Student: How does a small protein grip a surface crowded with arginine, lysine and other polar side chains, groups that water already accommodates well? That is the problem posed by this site on a DNA repair ATPase from Pasteurellaceae, possibly a single domain of it.

The target is: MNTLAKLLTEAIKQAEQERVKYEEKIKGLNQTILAYQTALNHAKEAIFSSNKKSRNVRFQSSPRQLVAHILKNEPNRWFSTNEITRQTMELDNQPVDDSLPRLHLQTIHSTLNHLVKQSLVEKKLEGKTCYWRLHR

The starting binder, a 94-residue miniprotein, is: MMTKKERYLEEFRELFEDDLSFLKQLYPDELTEEMAEQLREIALEAFERIMEENPDNLEFGLILAQYAVRELMDATAEKLEEMYEARERGETIH

Folding the sequences together gives this model.
Amino acid sequence: MNTLAKLLTEAIKQAEQERVKYEEKIKGLNQTILAYQTALNHAKEAIFSSNKKSRNVRFQSSPRQLVAHILKNEPNRWFSTNEITRQTMELDNQPVDDSLPRLHLQTIHSTLNHLVKQSLVEKKLEGKTCYWRLHR
Amino acid sequence: MMTKKERYLEEFRELFEDDLSFLKQLYPDELTEEMAEQLREIALEAFERIMEENPDNLEFGLILAQYAVRELMDATAEKLEEMYEARERGETIH
């Protein structure tokens, strides 16, 4: 715990130092960002994808676009997180084993959660399994 | 009557807790309660700082805060995976 706590604390400190570097640019960007907000309502997934280059790329295509494709193809079906993860990896031309990688699962779950908050996806819990469907 | 910032804090906290809960499902032996609490403090500090810096556009502030949490969760997940893999390599000796 102490070793992990030190690593996470240092990572956060480095992220805060990066934030300080960008504070000087924030004033100029606020005006640009207001112009982006109208466009963002129609392309929120693209904005998050385009502003993020360097995190481990788990999917070639946008996870939001992959998920949207799967859910829209069967709009009445409830999918488990595992089913969506498997199908997004297949759609993204990645090899899929019986055991799904935890990092891919995390990415897909996070994507689905954000889509629920945007009222684009429905979520339900049955037993211990979480299911997702296109929001009607 | 809740302010807009207070509503957004609730929305932010719900998203954070759901993501954290899922990480605990993926890494039950690596994600400790102490680390979870540290992540909560970091997320709350990020939210507050971002909202203070965007007082005229709280909707954009919420989007930035959620992005910051996604960065934190992605980094955390990678560290938890490293811990899991190290445990797997040493698991023959308990």
């Amino acid at each position: 715990m102490n070793t992990l706590a030190k690593l996470l604390t240092e990572a956060i400190k480095q992220a805060e130092q990066e934030r300080v570097k960008y504070e000087e640019k924030i004033k100029g960007l606020n005006q640009t960002i207001l112009a982006y907000q109208t466009a963002l309502n129609h392309a929120k997934e693209a904005i998050f994808s385009s502003n993020k280059k360097s995190r481990n790329v788990r999917f070639q295509s946008s996870p939001r676009q992959l998920v949207a494709h799967i859910l829209k193809n069967e709009p009445n079906r409830w999918f488990s997180t595992n089913e969506i993860t498997r199908q997004t990896m297949e759609l993204d031309n990645q090899p899929v084993d019986d055991s799904l990688p935890r990092l891919h699962l995390q990415t897909i779950h996070s994507t689905l959660n954000h889509l629920v908050k945007q009222s684009l996806v429905e979520k339900k819990l049955e037993g211990k399994t979480c299911y997702w469907r296109l929001h009607r | 009557m809740m302010t807009k910032k207070e509503r957004y804090l609730e929305e932010f906290r719900e998203l954070f807790e759901d993501d954290l809960s899922f990480l605990k499902q993926l890494y039950p032996d690596e994600l400790t309660e102490e680390m979870a609490e540290q992540l909560r403090e970091i997320a709350l500090e990020a939210f507050e700082r971002i909202m203070e810096e965007n007082p005229d556009n709280l909707e954009f502030g919420l989007i930035l805060a959620q992005y910051a949490v996604r960065e934190l969760m992605d980094a955390t997940a990678e560290k938890l995976e490293e811990m899991y893999e190290a445990r797997e390599r040493g698991e023959t000796i308990h």

Tutor: All the structures and outcomes here come from computation, not experiment. The binder's first and third helices lie against a helical stretch of the target from R102 to K117, and the third also reaches a target loop bearing R55 and R58. Each round makes one or more swaps in the incumbent, the best binder so far, and is compared with it.

Student: If we make Y27F/F60Y, do we lose affinity?

Tutor: No, predicted affinity is kept, and the starting design stays. In the loop after the binder's first helix, F27 rests against target R102 as tyrosine did, suggesting the hydroxyl adds little. Y60, in the third helix, only grazes target F48.

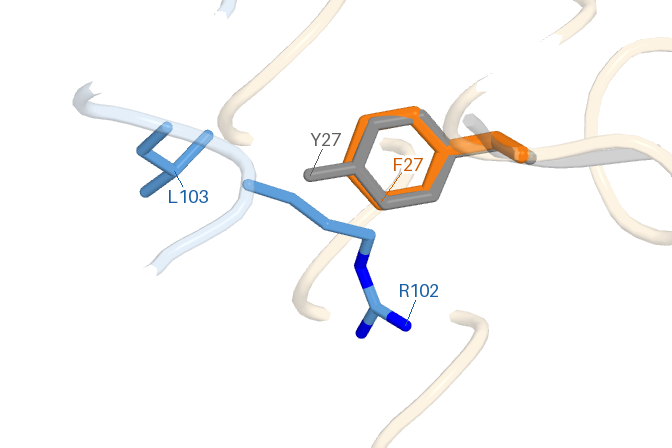
Y27F near target R102 and L103, with the old side chain gray, the new one orange and target residues blue. The close-ups each come from a single predicted structure, whose polar contacts are dashed; some don't hold up in repeat predictions, and the text doesn't count them.

Student: How would you characterise the impact of Y27W on the bound state?

Tutor: It is stabilised in the model, so this becomes the incumbent. Tyrosine touched only target R102, whereas tryptophan also reaches L103 and Q106. The pose shifts and binder R70 leaves target H114, but the broader ring probably more than compensates by covering more surface.

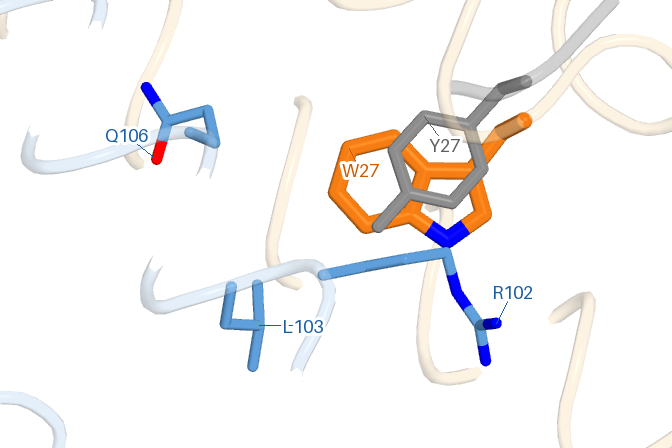
Y27W with target R102, L103 and Q106.

Student: Is the K79E variant a weaker or stronger partner for the target?

Tutor: Apparently neither, by prediction, so it is not kept. This third-helix lysine had no steady partner, and glutamate merely brushes target K52. An opposite charge seems to offer little from so marginal a position.

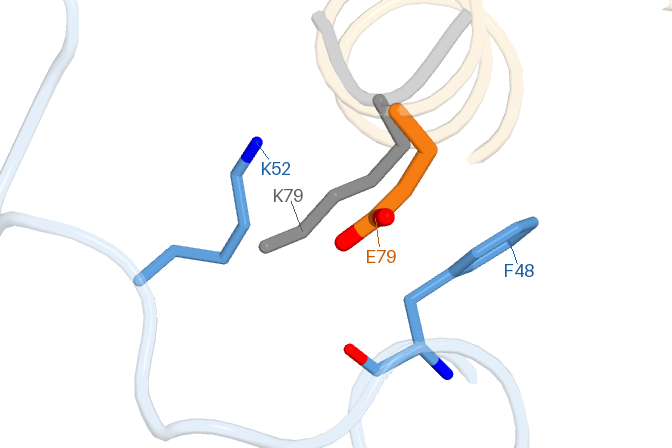
K79E with target F48 and K52.

Student: Does D18H strengthen how the binder holds onto the target?

Tutor: No, predicted binding gets weaker. The first-helix aspartate made a hydrogen bond to target N113 and a salt bridge with K123. Histidine still hydrogen-bonds to K123, but gives up both the charge pairing and N113, which likely explains the decline.

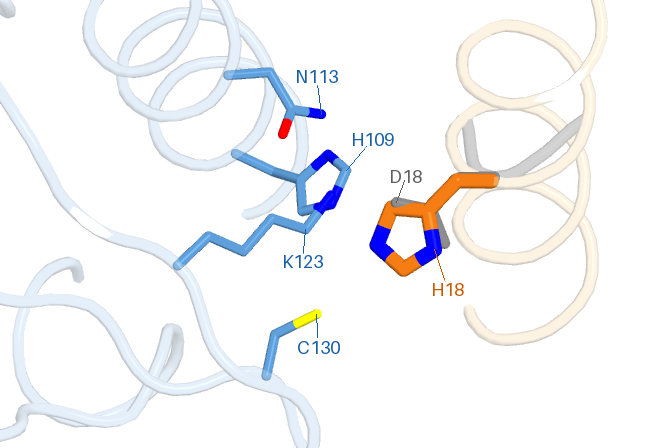
D18H with target H109, N113, K123 and C130.

Student: Which better describes F22D/M35N/D74Q: a stronger binder than the incumbent, or a weaker one?

Tutor: A weaker one, as modelled. In the first helix, F22 lay across target L105, Q106 and H109, while aspartate retains only H109. In the third, Q74 loses the salt bridge to target R58. The pose moves and second-helix N35 meets target I47, but such new contacts seem not to offset the losses.

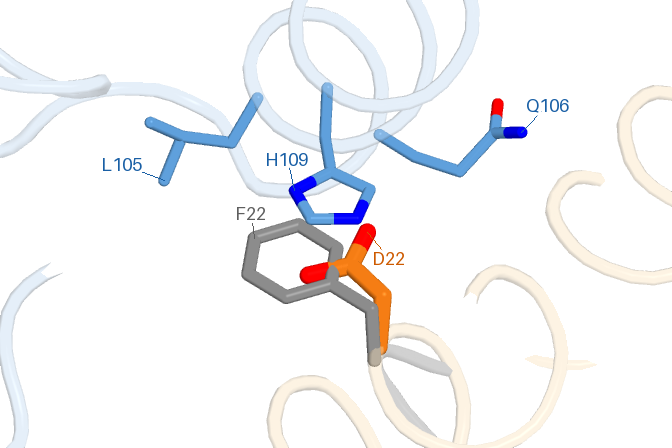
F22D with target L105, Q106 and H109.

Student: Do we lose affinity with F60I/E85H?

Tutor: No, computed affinity holds, and the incumbent stays. Both sit in the third helix: position 60 has no stable target contact before or after, and H85 only skims target R102.

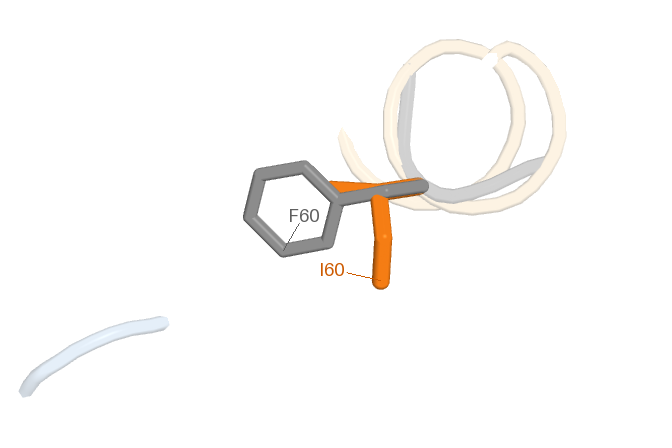
F60I, with no target residue close enough to draw.

Student: What does E53V do to the bound state?

Tutor: It is essentially unaltered in the prediction, so the swap is left behind. This second-helix glutamate had no regular partner, and valine hardly reaches target T32, outside the main site.

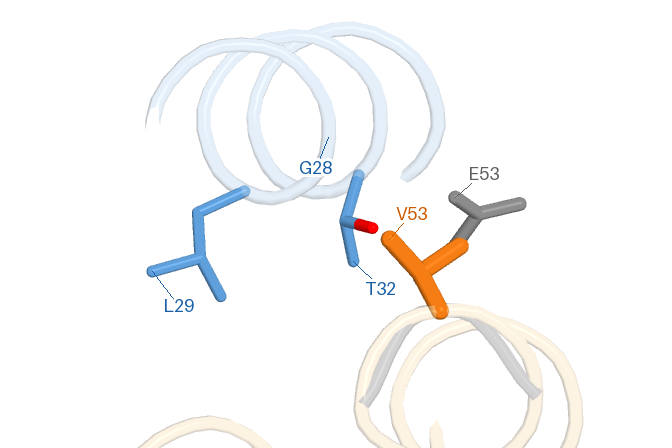
E53V with target G28, L29 and T32.

Student: Is F22D/L26E a weaker or stronger partner?

Tutor: Far weaker, it appears, with no reliable bound arrangement predicted. Binder F22 and L26, a helical turn apart, together covered target R102, L105, Q106 and H109. Acids might seem suited to a basic target, but here they would probably have to shed water to sit against a leucine.

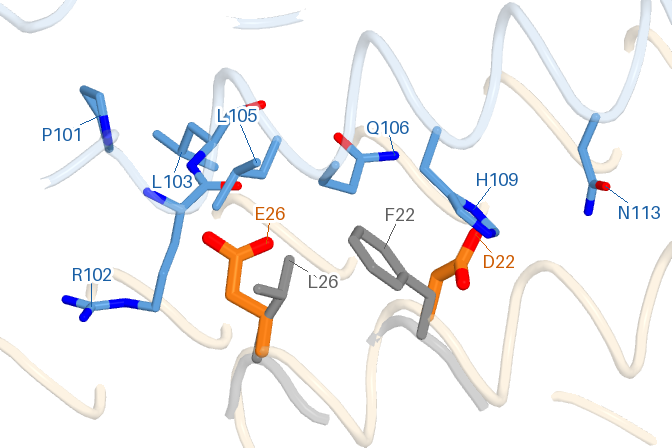
F22D/L26E laid onto the earlier design's pose, near target R102, L105, Q106 and H109.

Student: Does R70F strengthen the hold?

Tutor: Yes, it strengthens predicted binding and joins W27 in the incumbent. The third-helix arginine hydrogen-bonded to target T111; phenylalanine instead settles against S110 in a shifted pose. Removing a positive charge facing a basic target may help, as may the flat ring's packing.

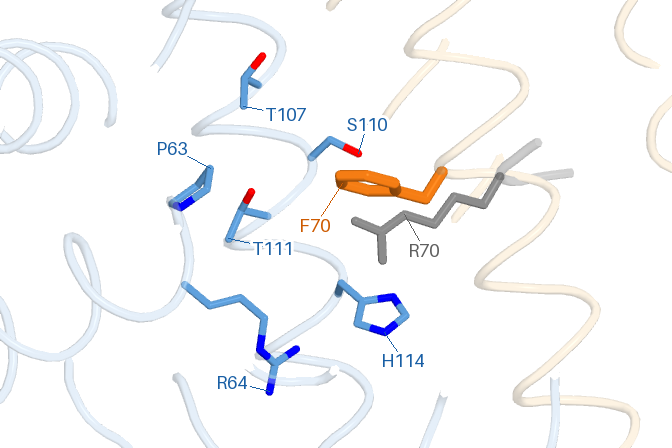
R70F with nearby target residues including S110, T111 and H114.

Student: Which describes N54H better, stronger or weaker than the incumbent?

Tutor: Neither; it is expected to bind equivalently and is not adopted. Neither side chain at this binder loop position keeps contact with the target.

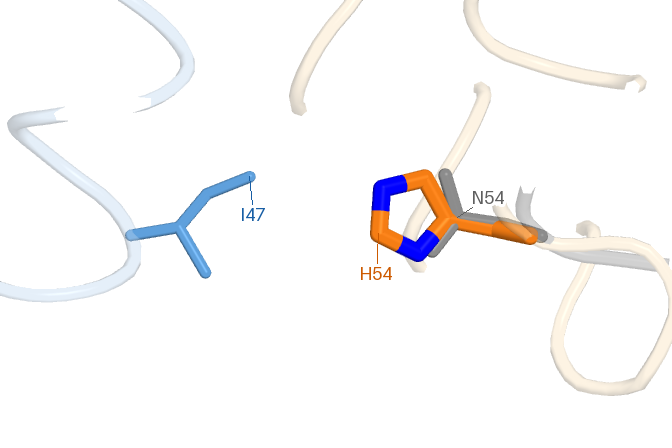
N54H with target I47.

Student: If we make L26N, do we lose affinity?

Tutor: Yes, predicted affinity falls sharply. Asparagine stays against target R102, with a backbone hydrogen bond there, but lets go of L105 and Q106. This swap comes alone, so it shows position 26 matters in its own right, probably because leucine's branched hydrocarbon fits that patch and a similarly sized amide cannot replace it.

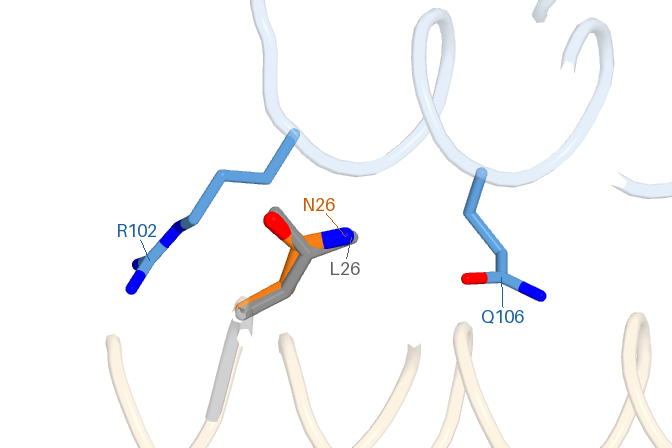
L26N with target R102 and Q106.

Student: How does E53D/Q66H/E81L affect the bound state?

Tutor: The model has it greatly destabilised. Binder D53 makes no lasting contact, and third-helix H66 moves against target K117. Further along that helix, L81 still touches target L103 but cannot keep glutamate's salt bridge with R102, and binder W27 slips off Q106. The lost bridge is a plausible cause, though these swaps cannot be separated.

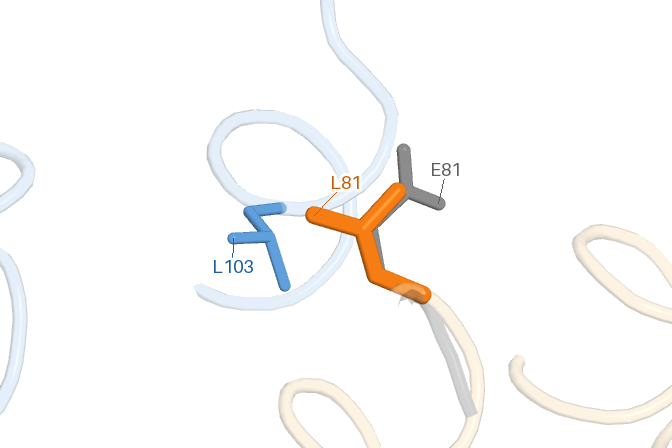
E81L with target L103.

Student: Does Y84D make a weaker or stronger partner?

Tutor: Apparently neither, computationally, so tyrosine stays. Late in the third helix, its ring leaned on target R102, and aspartate forms a salt bridge there instead. Arginine offers both a surface to pack against and a charge, and here the trade looks about even.

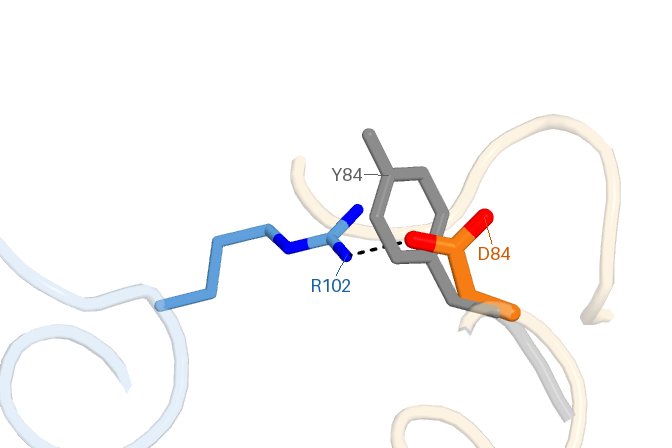
Y84D with target R102.

Student: Does D19E/E78D tighten the binder's hold?

Tutor: Yes, modelled binding strengthens, and both swaps carry forward. First-helix D19 hydrogen-bonded only to target N113; the longer glutamate also reaches H109 and S110. Third-helix D78 preserves the salt bridge with target R58. Binder F70 gains target N113, while binder E14 loses its bridge to K117. The extra reach at 19 is an appealing explanation, but neither swap is tested alone.

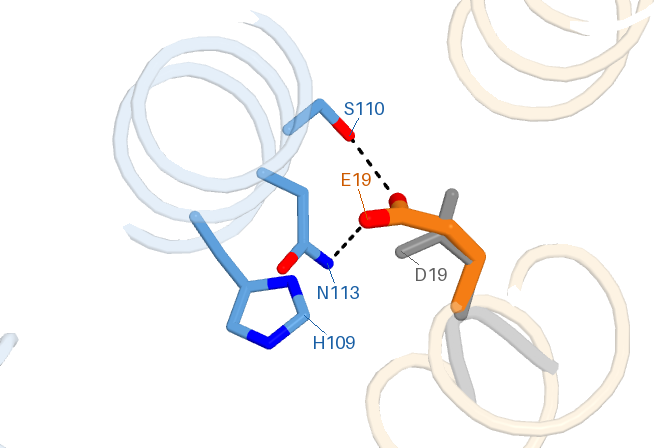
D19E with target H109, S110 and N113.

Student: Is F22M/L26M better described as stronger than the incumbent, or weaker?

Tutor: Much weaker, the prediction says. Both methionines still touch target L105, but both lose Q106, and binder E19 loses its hydrogen bond to target H109. Being hydrophobic seems insufficient: flexible chains may not reproduce the fit of a ring beside a branched side chain.

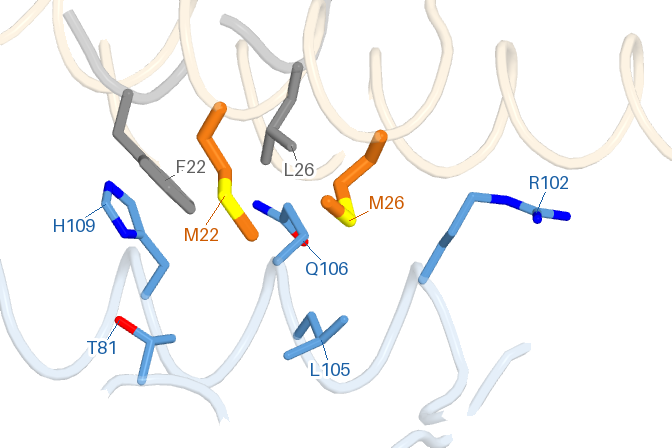
F22M/L26M with target R102, L105, Q106 and H109.

Student: Does E11M/F70I cost us affinity?

Tutor: Yes, computed affinity falls. First-helix E11 was only just touching target K117, and methionine has no steady contact. F70 by now spans target S110, N113 and H114, whereas isoleucine reaches only S110; the bond from binder E19 to target H109 also goes. Reduced coverage at 70 is the likelier cause, although it is not isolated.

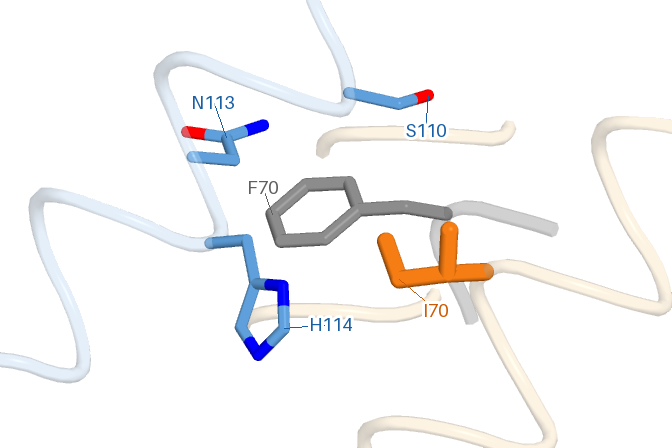
F70I with target S110, N113 and H114.

Student: What is the impact of L15Y on the bound state?

Tutor: It is predicted to be destabilised. Tyrosine touches target N113 and K117 from the first helix just as leucine did, so the local contacts do not explain it. However, binder F70 loses target N113 and H114, and binder E19 loses H109. The larger ring may nudge its neighbours out of place.

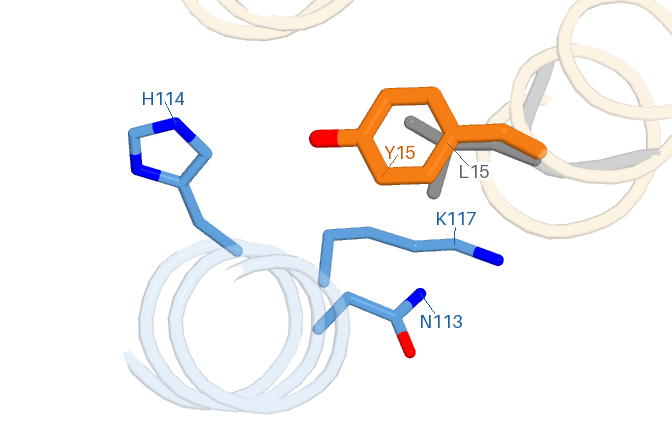
L15Y with target N113, H114 and K117.

Student: Is L26Y/A77Q a weaker or stronger partner?

Tutor: Far weaker, it appears; the prediction finds no convincing way for it to bind. Binder L26 and third-helix A77 both sat against target Q106. Enlarging both could overcrowd that spot, but without a trustworthy structure this remains a guess.

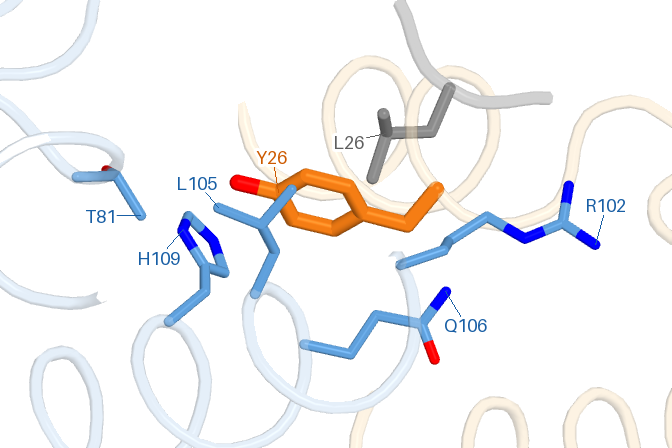
L26Y with target R102, L105, Q106 and H109.

Student: Does Q66E/Y67A/D74S strengthen how the binder holds on?

Tutor: Yes, predicted binding strengthens, and these third-helix swaps are all kept. E66 stays against target K117 and adds a salt bridge, which glutamine could not make. A67 gives up tyrosine's contact with target H114, and S74 exchanges aspartate's interactions with R58 for a hydrogen bond to R55. Binder L15 also leaves K117. The new charge pair may contribute, but the credit belongs to the set.

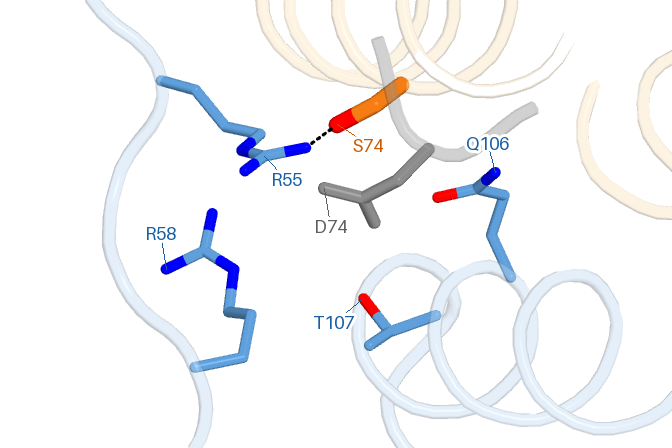
D74S with target R55, R58, Q106 and T107.

Student: Which design is best overall?

Tutor: That one, carrying D19E/Y27W/Q66E/Y67A/R70F/D74S/E78D. It is predicted to bind far better than the start, with a confidently modelled interface.

Its sequence is: MMTKKERYLEEFRELFEDELSFLKQLWPDELTEEMAEQLREIALEAFERIMEENPDNLEFGLILAEAAVFELMSATADKLEEMYEARERGETIH

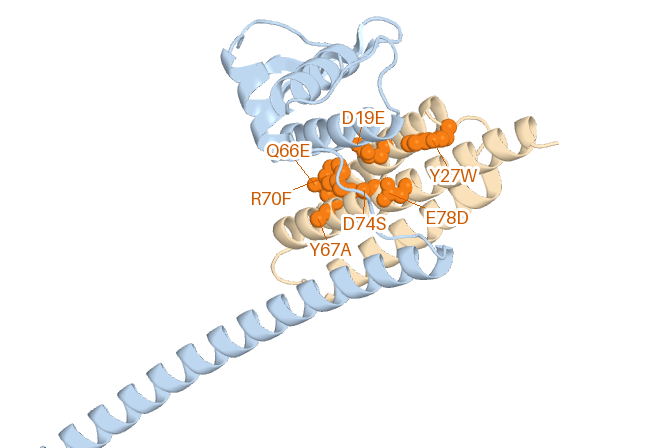
The whole final complex, with the target pale blue, the binder pale orange and side chains that differ from the start as orange spheres.

Student: So what does this target want from a binder?

Tutor: The predictions favor well-fitted nonpolar side chains along the target's helix, even over polar residues. Binder F22 and L26 cover the patch around target L105 and Q106, tryptophan at 27 covers R102 and L103, and phenylalanine at 70 lies over S110, N113 and H114. Leucine at 15 fares better than tyrosine, and the small alanine at 77 is worth retaining, though it is never changed alone.

They also favor acids placed within reach of specific partners: binder D18 for target K123, E19 for S110 and N113, E66 for K117 and E81 for R102, with S74 and D78 meeting R55. Apart from D18, the support for these comes from combined swaps.

What they discourage is replacing L26 or the F22 and L26 pair, even with other hydrophobic residues, losing the charge at 18, or keeping arginine at 70. Swaps at binder positions that hardly meet the target, such as 54, 60 and 79, are expected to change little.